# Fitting a minibinder to a DSBA-like thioredoxin domain

How can a small protein cover hydrophobic side chains, pair with exposed backbone and accommodate charged residues all at once? This site on a DSBA-like thioredoxin domain-containing protein from Alphaproteobacteria poses that problem for a 93-residue minibinder.

Target sequence: MELGFVNNQMNKRILEVFTDYVCPWCYLGDSRVKKIKKKFKIDIQLIHFPLHPETPTEGKTLLELFGSNQDDIDQKNERMKALMLNEGLPYNARTHTYNSRLAQEIGAWAQSIDNNTSIHDNFFEAYFVKGLNVGLESVILDVVSKSGLDPEEARNVIKNRLFMKNIDEDWNKSRTYGVTGVPTYVYQKQSIVGAQPLENLVEFLNHFDVPNR

Starting binder: GMAPLIALTRKMNRLFGRASSDPNAQFGIQVDQTRNPDGTTTYVFRALKPGDPDPDAALYTMTAVYDPRTRRATVVLRDADGRVLERESFRIR

Folding the sequences together gives this model.
């Protein structure tokens, strides 16, 4: 029996994480995914998800999004701030949601260059901490620069939509996998959903005998 | 272990997908898990409007009670008004 063939197949340990940069539960869960990456011999592959695909370029106010009043929006922001601070994450009150499609295309490009890219963290922070419109090219290019990547290369990726098909495939994967919401964690075609506490993510990977680092 | 949460995630995706009647409906998902005094575990899966952090504003709620002695789960799907939409019981392998 050829151990080489078996080892090649067994060494592909990929946790797929369905996510969107404008999802607060995904931002919360991303902190825990980073801890998982440090603890286990596993690679993380973000699968971009169409949470708000029809959001216009200028975004929508949270009042419009939730059909609500300002007191309710303030309470939602304070509740989320408490959750994020308890996780050690910065968070500022949001007023809008924004279209994340181009940010997702740039995130996929950045990942293709550097598997350990900081760009995903920087997109989450641009939105949840700085309140920036991540659908705008100028904001995306600033995030690219902060991530140590070339903004002129990123401009070309946006202009020519070089990663459009990658994100189309990611969005279609949610249909193929039957994923209805984010965050969702998939390993070996099995999934768990929601911003899981770290101990559940640990137990999920232990269920599949994923080795520790 | 994780067999209940894995199986219930699959059930949740089917039930939320069916209940929405919109093939493009997509949710933020919040999950609570509580060990009960009788040894069962209750899982509450909430489908939220995208970006809504408020569990009390769920569009749909799937509540599952899992008994590890029988390996059976009883699942109730409710809409935002608390109306029961579906009720199922099955064994988790």

The binder's first helix lies along target Q190 to V193 and reaches target F204 and H207. Binder F27 and I29 pair with the backbone of target T180 and V182, while an acidic binder loop meets target K76 and R79.

All structures and outcomes here are computed predictions, untested by experiment. Each step makes replacements in the baseline, the best binder so far, and is compared with it.

## L5P

What does proline do at position 5 of the first helix? Predicted affinity falls sharply. Binder L5 rests against target I192, whereas the variant cannot be placed reliably. Proline lacks a backbone NH and probably disturbs the helix.

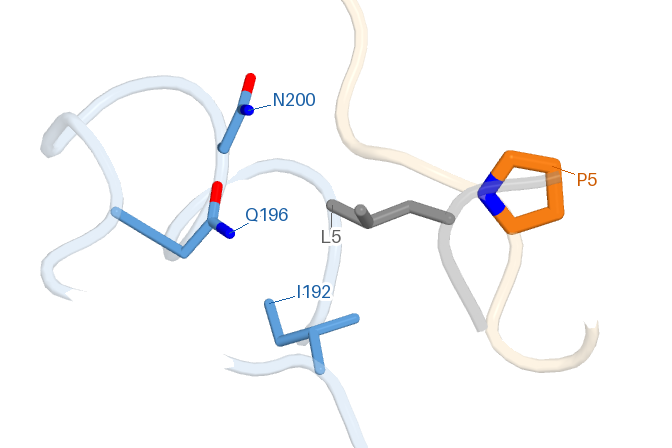
L5P is overlaid on the earlier pose near target I192, Q196 and N200, with the old side chain gray, the new orange and target residues blue. Here and below, any dashes link polar atoms that lie close in one sampled model; the description keeps to bonds found in a majority of the models.

## M12A and N24D

How do M12A in the helix and N24D in the following loop fare? Predicted affinity is about the same, and the baseline stays. Binder A12 gives up methionine's contact with target V193, while D24 gains a salt bridge to target R175. The effects may cancel, or both may be small.

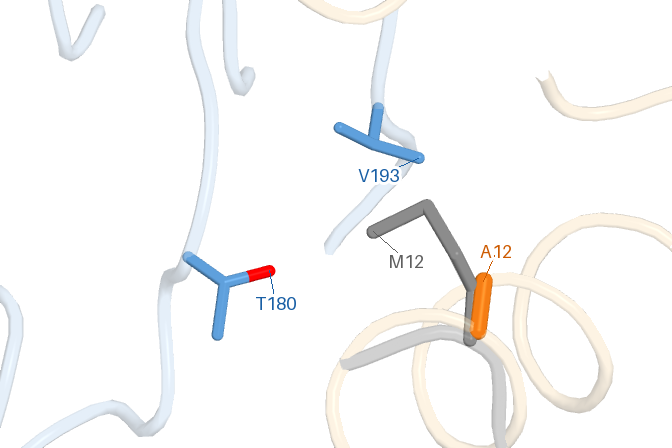
M12A is shown with target T180 and V193.

## R10G and F27Q

What follows from R10G in the helix and F27Q in the loop? The variant is a poorer predicted binder. Glycine loses arginine's hydrogen bond to target Q190, and glutamine keeps backbone pairing with target T180 but not V182. Either loss could matter.

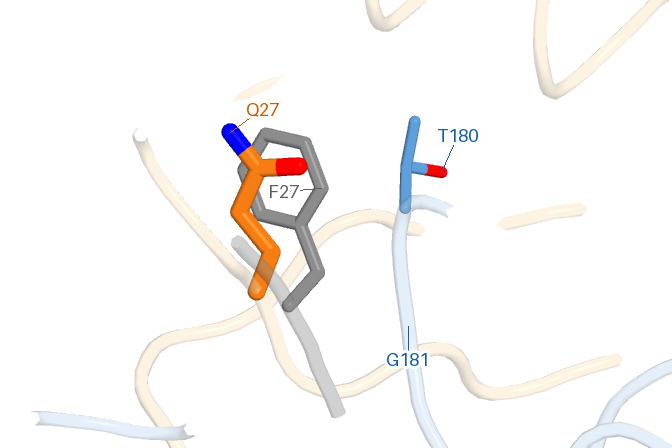
F27Q appears beside target T180 and G181.

## D56N

Does removing a loop charge with D56N matter? The calculation is largely indifferent, so aspartate stays. Neither side chain holds a lasting target contact, which may explain why. Binder N13 gains a hydrogen bond to the target's G178 backbone without evident benefit.

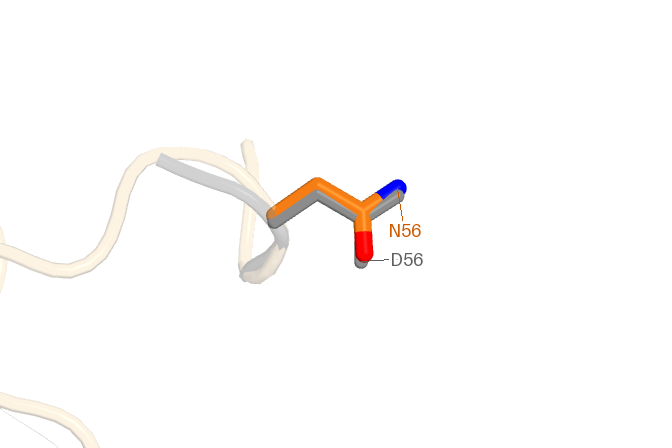
D56N is shown with no target residue near enough to draw.

## I6S and I29K

What happens with I6S in the helix and I29K in the first strand? This is expected to be a much weaker binder, and it has no dependable bound arrangement. In the baseline, I6 meets target Q190, F204 and H207, and I29 covers target G181, V193 and G194. Polar replacements plausibly spoil this packing, though their effects are not separated.

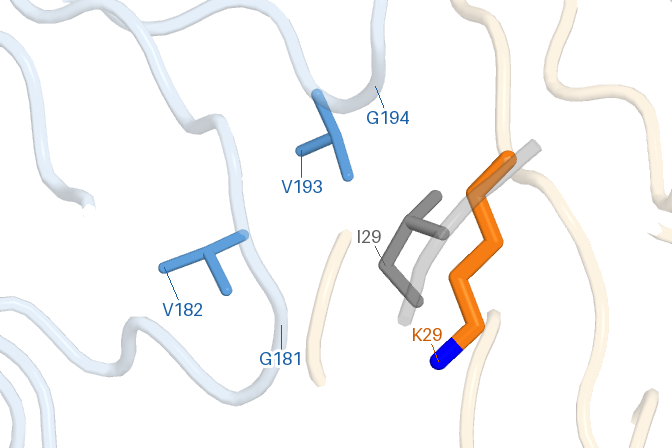
I29K is shown with target G181, V182, V193 and G194.

## I6A

And what of I6A alone? The calculation strongly disfavors it. Alanine loses isoleucine's packing against target F204 and H207 and only grazes Q190 to I192. New contacts elsewhere do not compensate. Since alanine suits helices, missing nonpolar bulk is the likely cause, which would also fit serine.

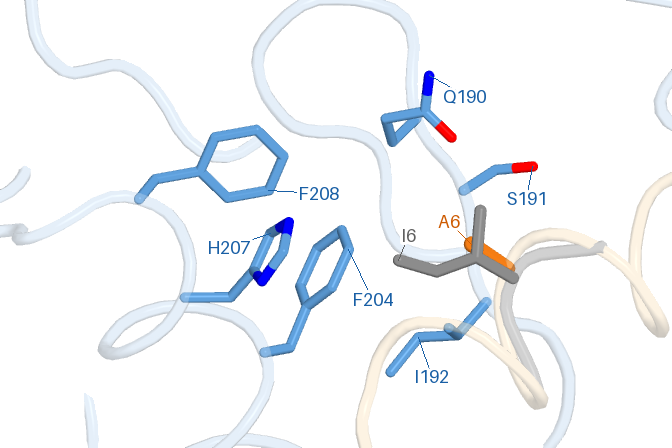
I6A appears with target Q190, S191, I192, F204, H207 and F208.

## A25P

How does the loop take the replacement A25P? Predicted affinity rises, and this becomes the baseline. Proline settles against target T180, which alanine only skims, and binder N24 now leans on target R175, although some contacts elsewhere lapse. Proline's ring restricts the backbone and may hold the loop in a suitable shape.

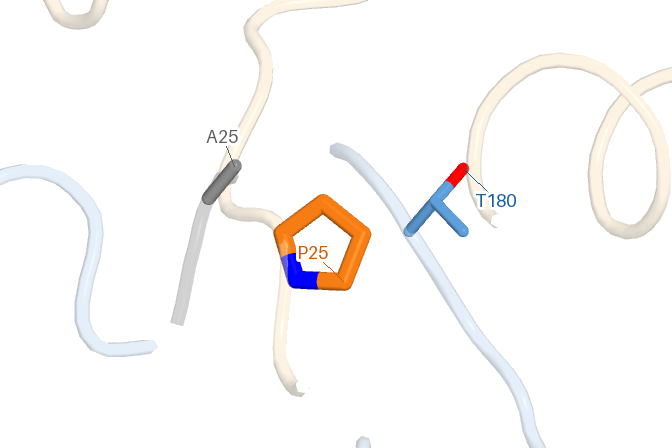
A25P is shown beside target T180.

## L5A and P55L

What comes of L5A in the helix with P55L in the acidic loop? The result is a far poorer predicted binder. Alanine still meets target I192, while binder position 55 shifts from target R79 to W25. Reduced hydrophobic coverage or a looser loop could be responsible.

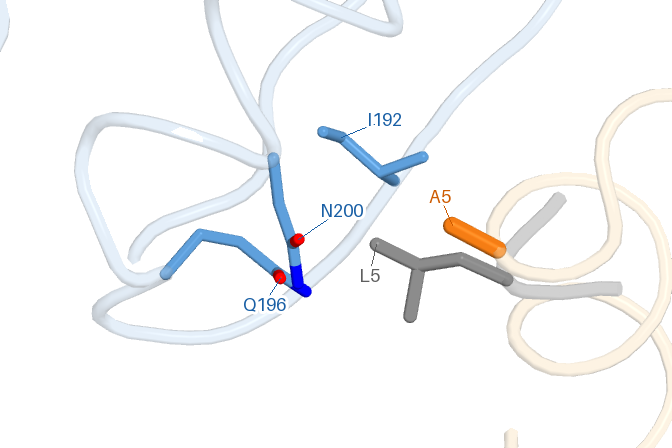
L5A appears with target I192, Q196 and N200.

## N13D and F27Y

How do N13D in the helix and F27Y in the loop compare with the baseline? Predicted affinity falls. Aspartate keeps asparagine's contacts with target G178 and T180, and tyrosine keeps the backbone pairing. Binder Q26 loses a hydrogen bond to the target's P50 backbone, but contacts at the edited positions do not explain the decline.

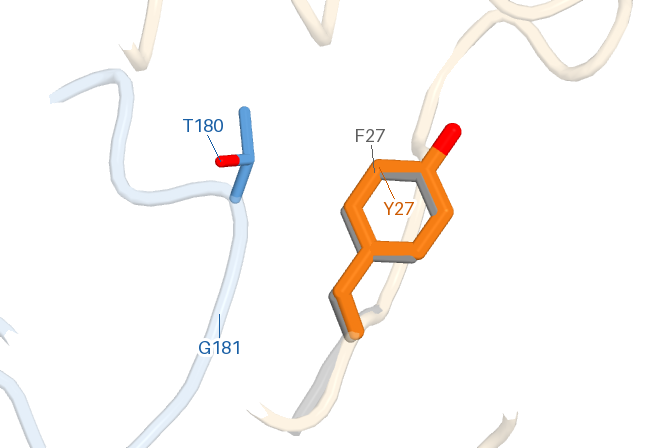
F27Y is shown with target T180 and G181.

## F27T and D54Y

What do the loop replacements F27T and D54Y bring? The calculation disfavors them. Threonine preserves backbone pairing but swaps packing against target T180 for a hydrogen bond. Tyrosine trades salt bridges with target K76 and R79 for contact with F66, K76 and M80. Losing that charge pairing may contribute.

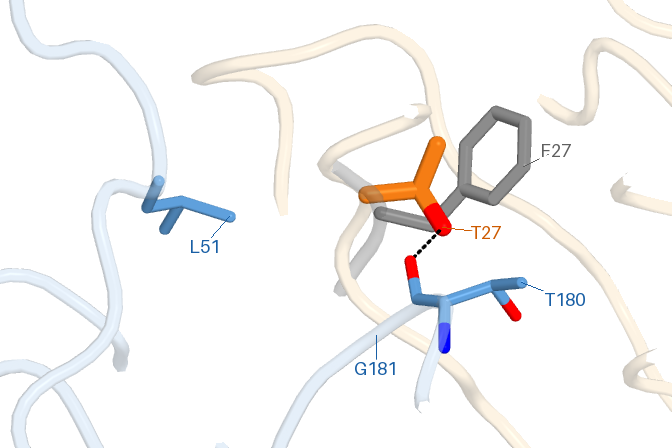
F27T appears near target L51, T180 and G181.

## M12I and F27L

What if nonpolar residues are exchanged, with M12I in the helix and F27L in the loop? A weaker binder is expected. Isoleucine still meets target V193, though binder V31 no longer does. Leucine retains backbone pairing but loses packing against target T180. Shape may matter as well as hydrophobicity.

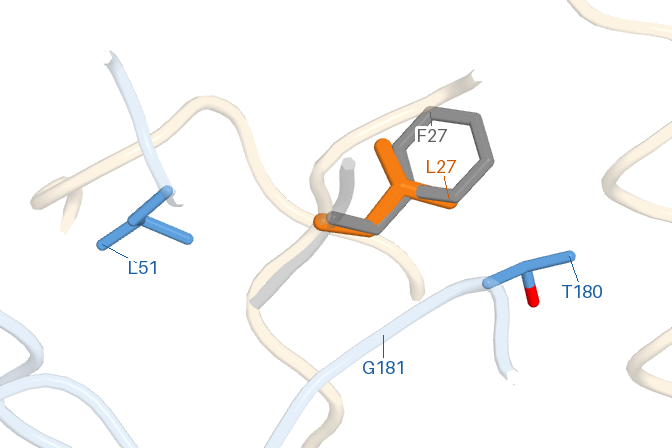
F27L is shown with target L51, T180 and G181.

## D56N with P25 in place

How does D56N fare now that the baseline carries P25? Predicted affinity again hardly moves, and the replacement is not kept. Either residue only brushes target R79, suggesting that this charge contributes little.

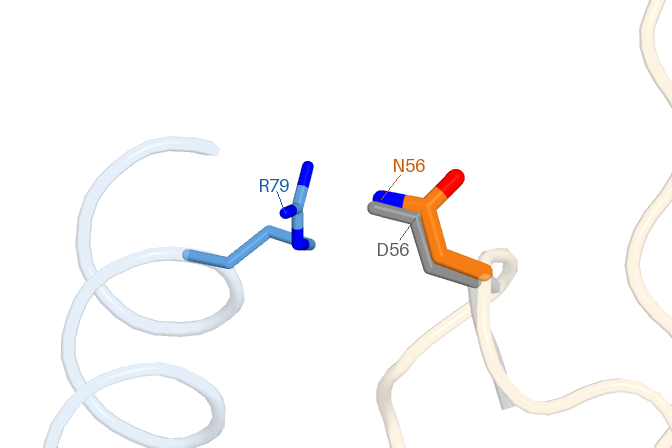
D56N appears beside target R79.

## Q30D and F45L

What is the effect of Q30D and F45L in the first and second strands? Predicted affinity drops steeply. Binder position 30 largely withdraws from target W25, as does 45 from target V193, and binder D54 loses its salt bridge to target K76. The smaller side chains may both lack reach.

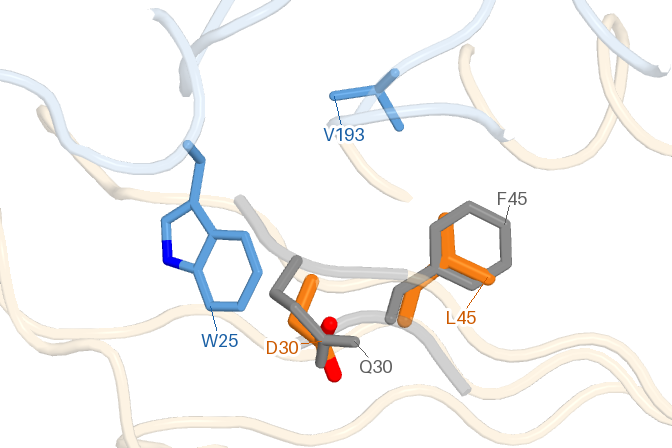
Q30D and F45L are shown with target W25 and V193.

## P25D and Q30N

Where do P25D in the loop and Q30N in the first strand leave the design? It is a poorer predicted binder. Aspartate scarcely reaches target T180, asparagine only skims target W25, and neighboring binder residues N24 and Q26 lose contacts. This fits a loop organized by proline, though shortening position 30 may also cost.

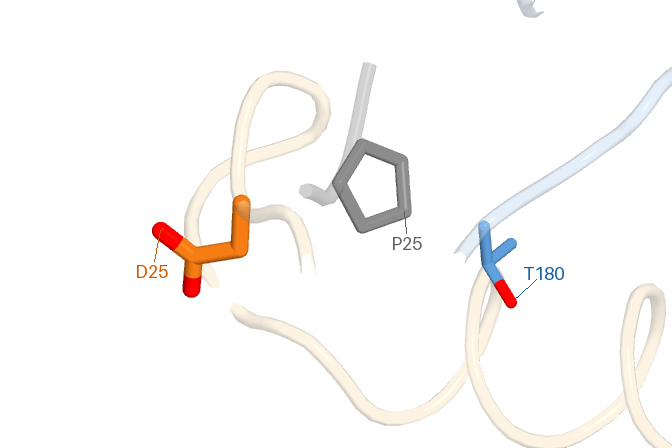
P25D appears beside target T180.

## Q26H and K49R

How does the calculation treat the loop replacements Q26H and K49R? It favors them, and both join the baseline. Histidine keeps glutamine's contacts with target F49 and P50, including the hydrogen bond, and meets target L51 instead of target P53. Arginine touches target F66 less than lysine does. The histidine ring may fit better, but neither replacement is tried alone.

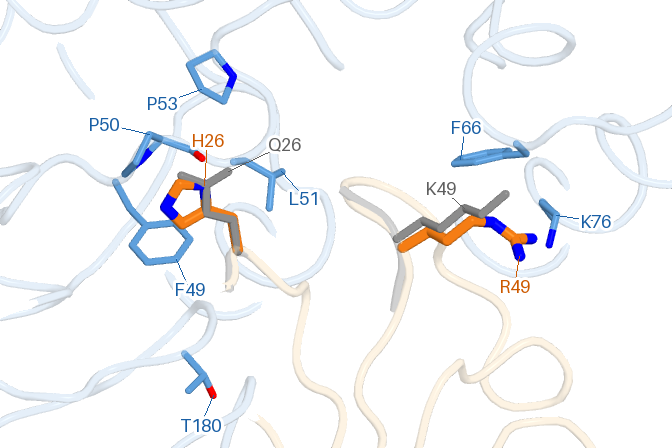
Q26H and K49R are shown with target F49, P50, L51, P53, F66, K76 and T180.

## G17A and P50G

What results from G17A in the helix and P50G in the acidic loop? A stronger binder is expected, and both carry forward. Position 17 still only grazes target T180. Glycine gives up proline's packing against target L51 and H52, while the backbones of binder G51 and D52 gain hydrogen bonds to target W25. Glycine may let the loop adjust, alanine may steady the helix, or both.

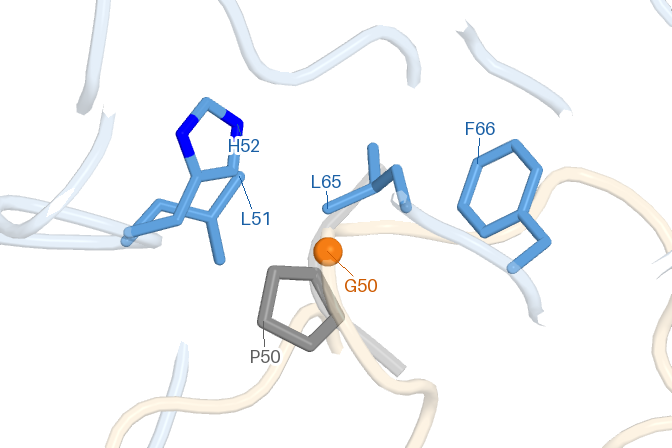
P50G appears with target L51, H52, L65 and F66.

## N24L and L48R

What about N24L in the loop with L48R in the second strand? Predicted affinity declines. Binder L24 still lies against target R175 but loses asparagine's hydrogen bonds to target S174 and the R175 backbone. Binder R48 loses leucine's contact with target W25. Each replacement seems to remove chemistry suited to its surroundings.

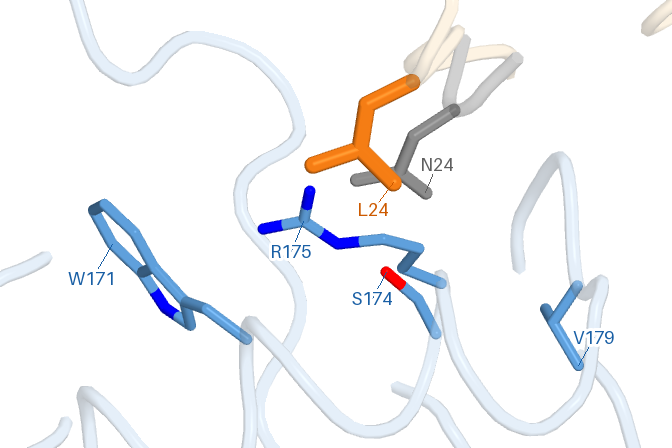
N24L is shown with target W171, S174, R175 and V179.

## L5I and F27I

How do L5I in the helix and F27I in the loop perform? The pair is strongly disfavored by the calculation. Binder I5 reaches target I192 and Q196, but binder M2 loses target I192, and I27 loses backbone pairing with target T180. Isoleucine branches close to the backbone and may distort either segment.

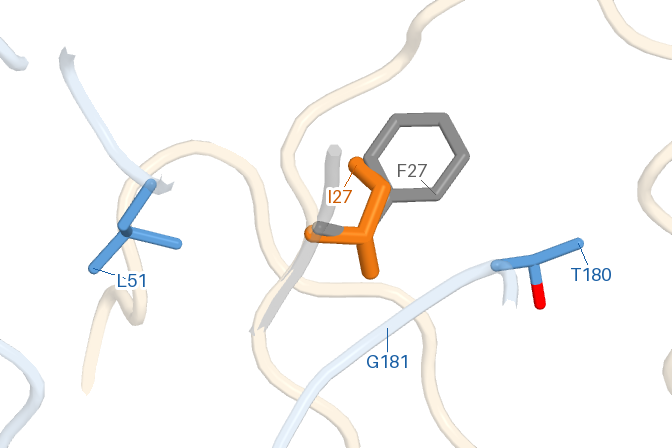
F27I appears near target L51, T180 and G181.

## What this target wants from a binder

The best design carries G17A, A25P, Q26H, K49R and P50G, and is a far better predicted binder than the start.

Final binder: GMAPLIALTRKMNRLFARASSDPNPHFGIQVDQTRNPDGTTTYVFRALRGGDPDPDAALYTMTAVYDPRTRRATVVLRDADGRVLERESFRIR

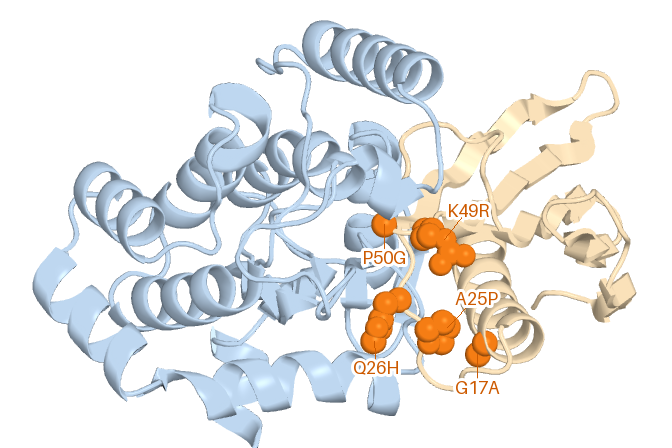
The final complex shows the target in pale blue and the binder in pale orange, with side chains changed from the start as orange spheres.

The predictions favor nonpolar bulk over target I192, V193 and F204, supplied by binder M2, L5, I6, I29 and F45. The evidence for bulk is clearest at I6. Beside target W25, they favor binder Q30 and L48.

Near target T180, they favor proline at binder position 25, hydrogen-bonding asparagines at 13 and 24, and backbone pairing through 27 and 29. Every variant lacking F27 is disfavored, though each carries a second replacement. Binder H26 and G50, each favored as part of a pair, offer a ring beside target F49 and flexibility near target W25. Acidic binder residues 52 and 54 complement target K76, while the charge at 56 appears dispensable.

The predictions argue against proline at binder position 5 and a small side chain at 6. Less certainly, because the replacements come in pairs, they also discourage positive charge at 29 or 48, shorter side chains at 30 or 45, and loss of the acid at 54.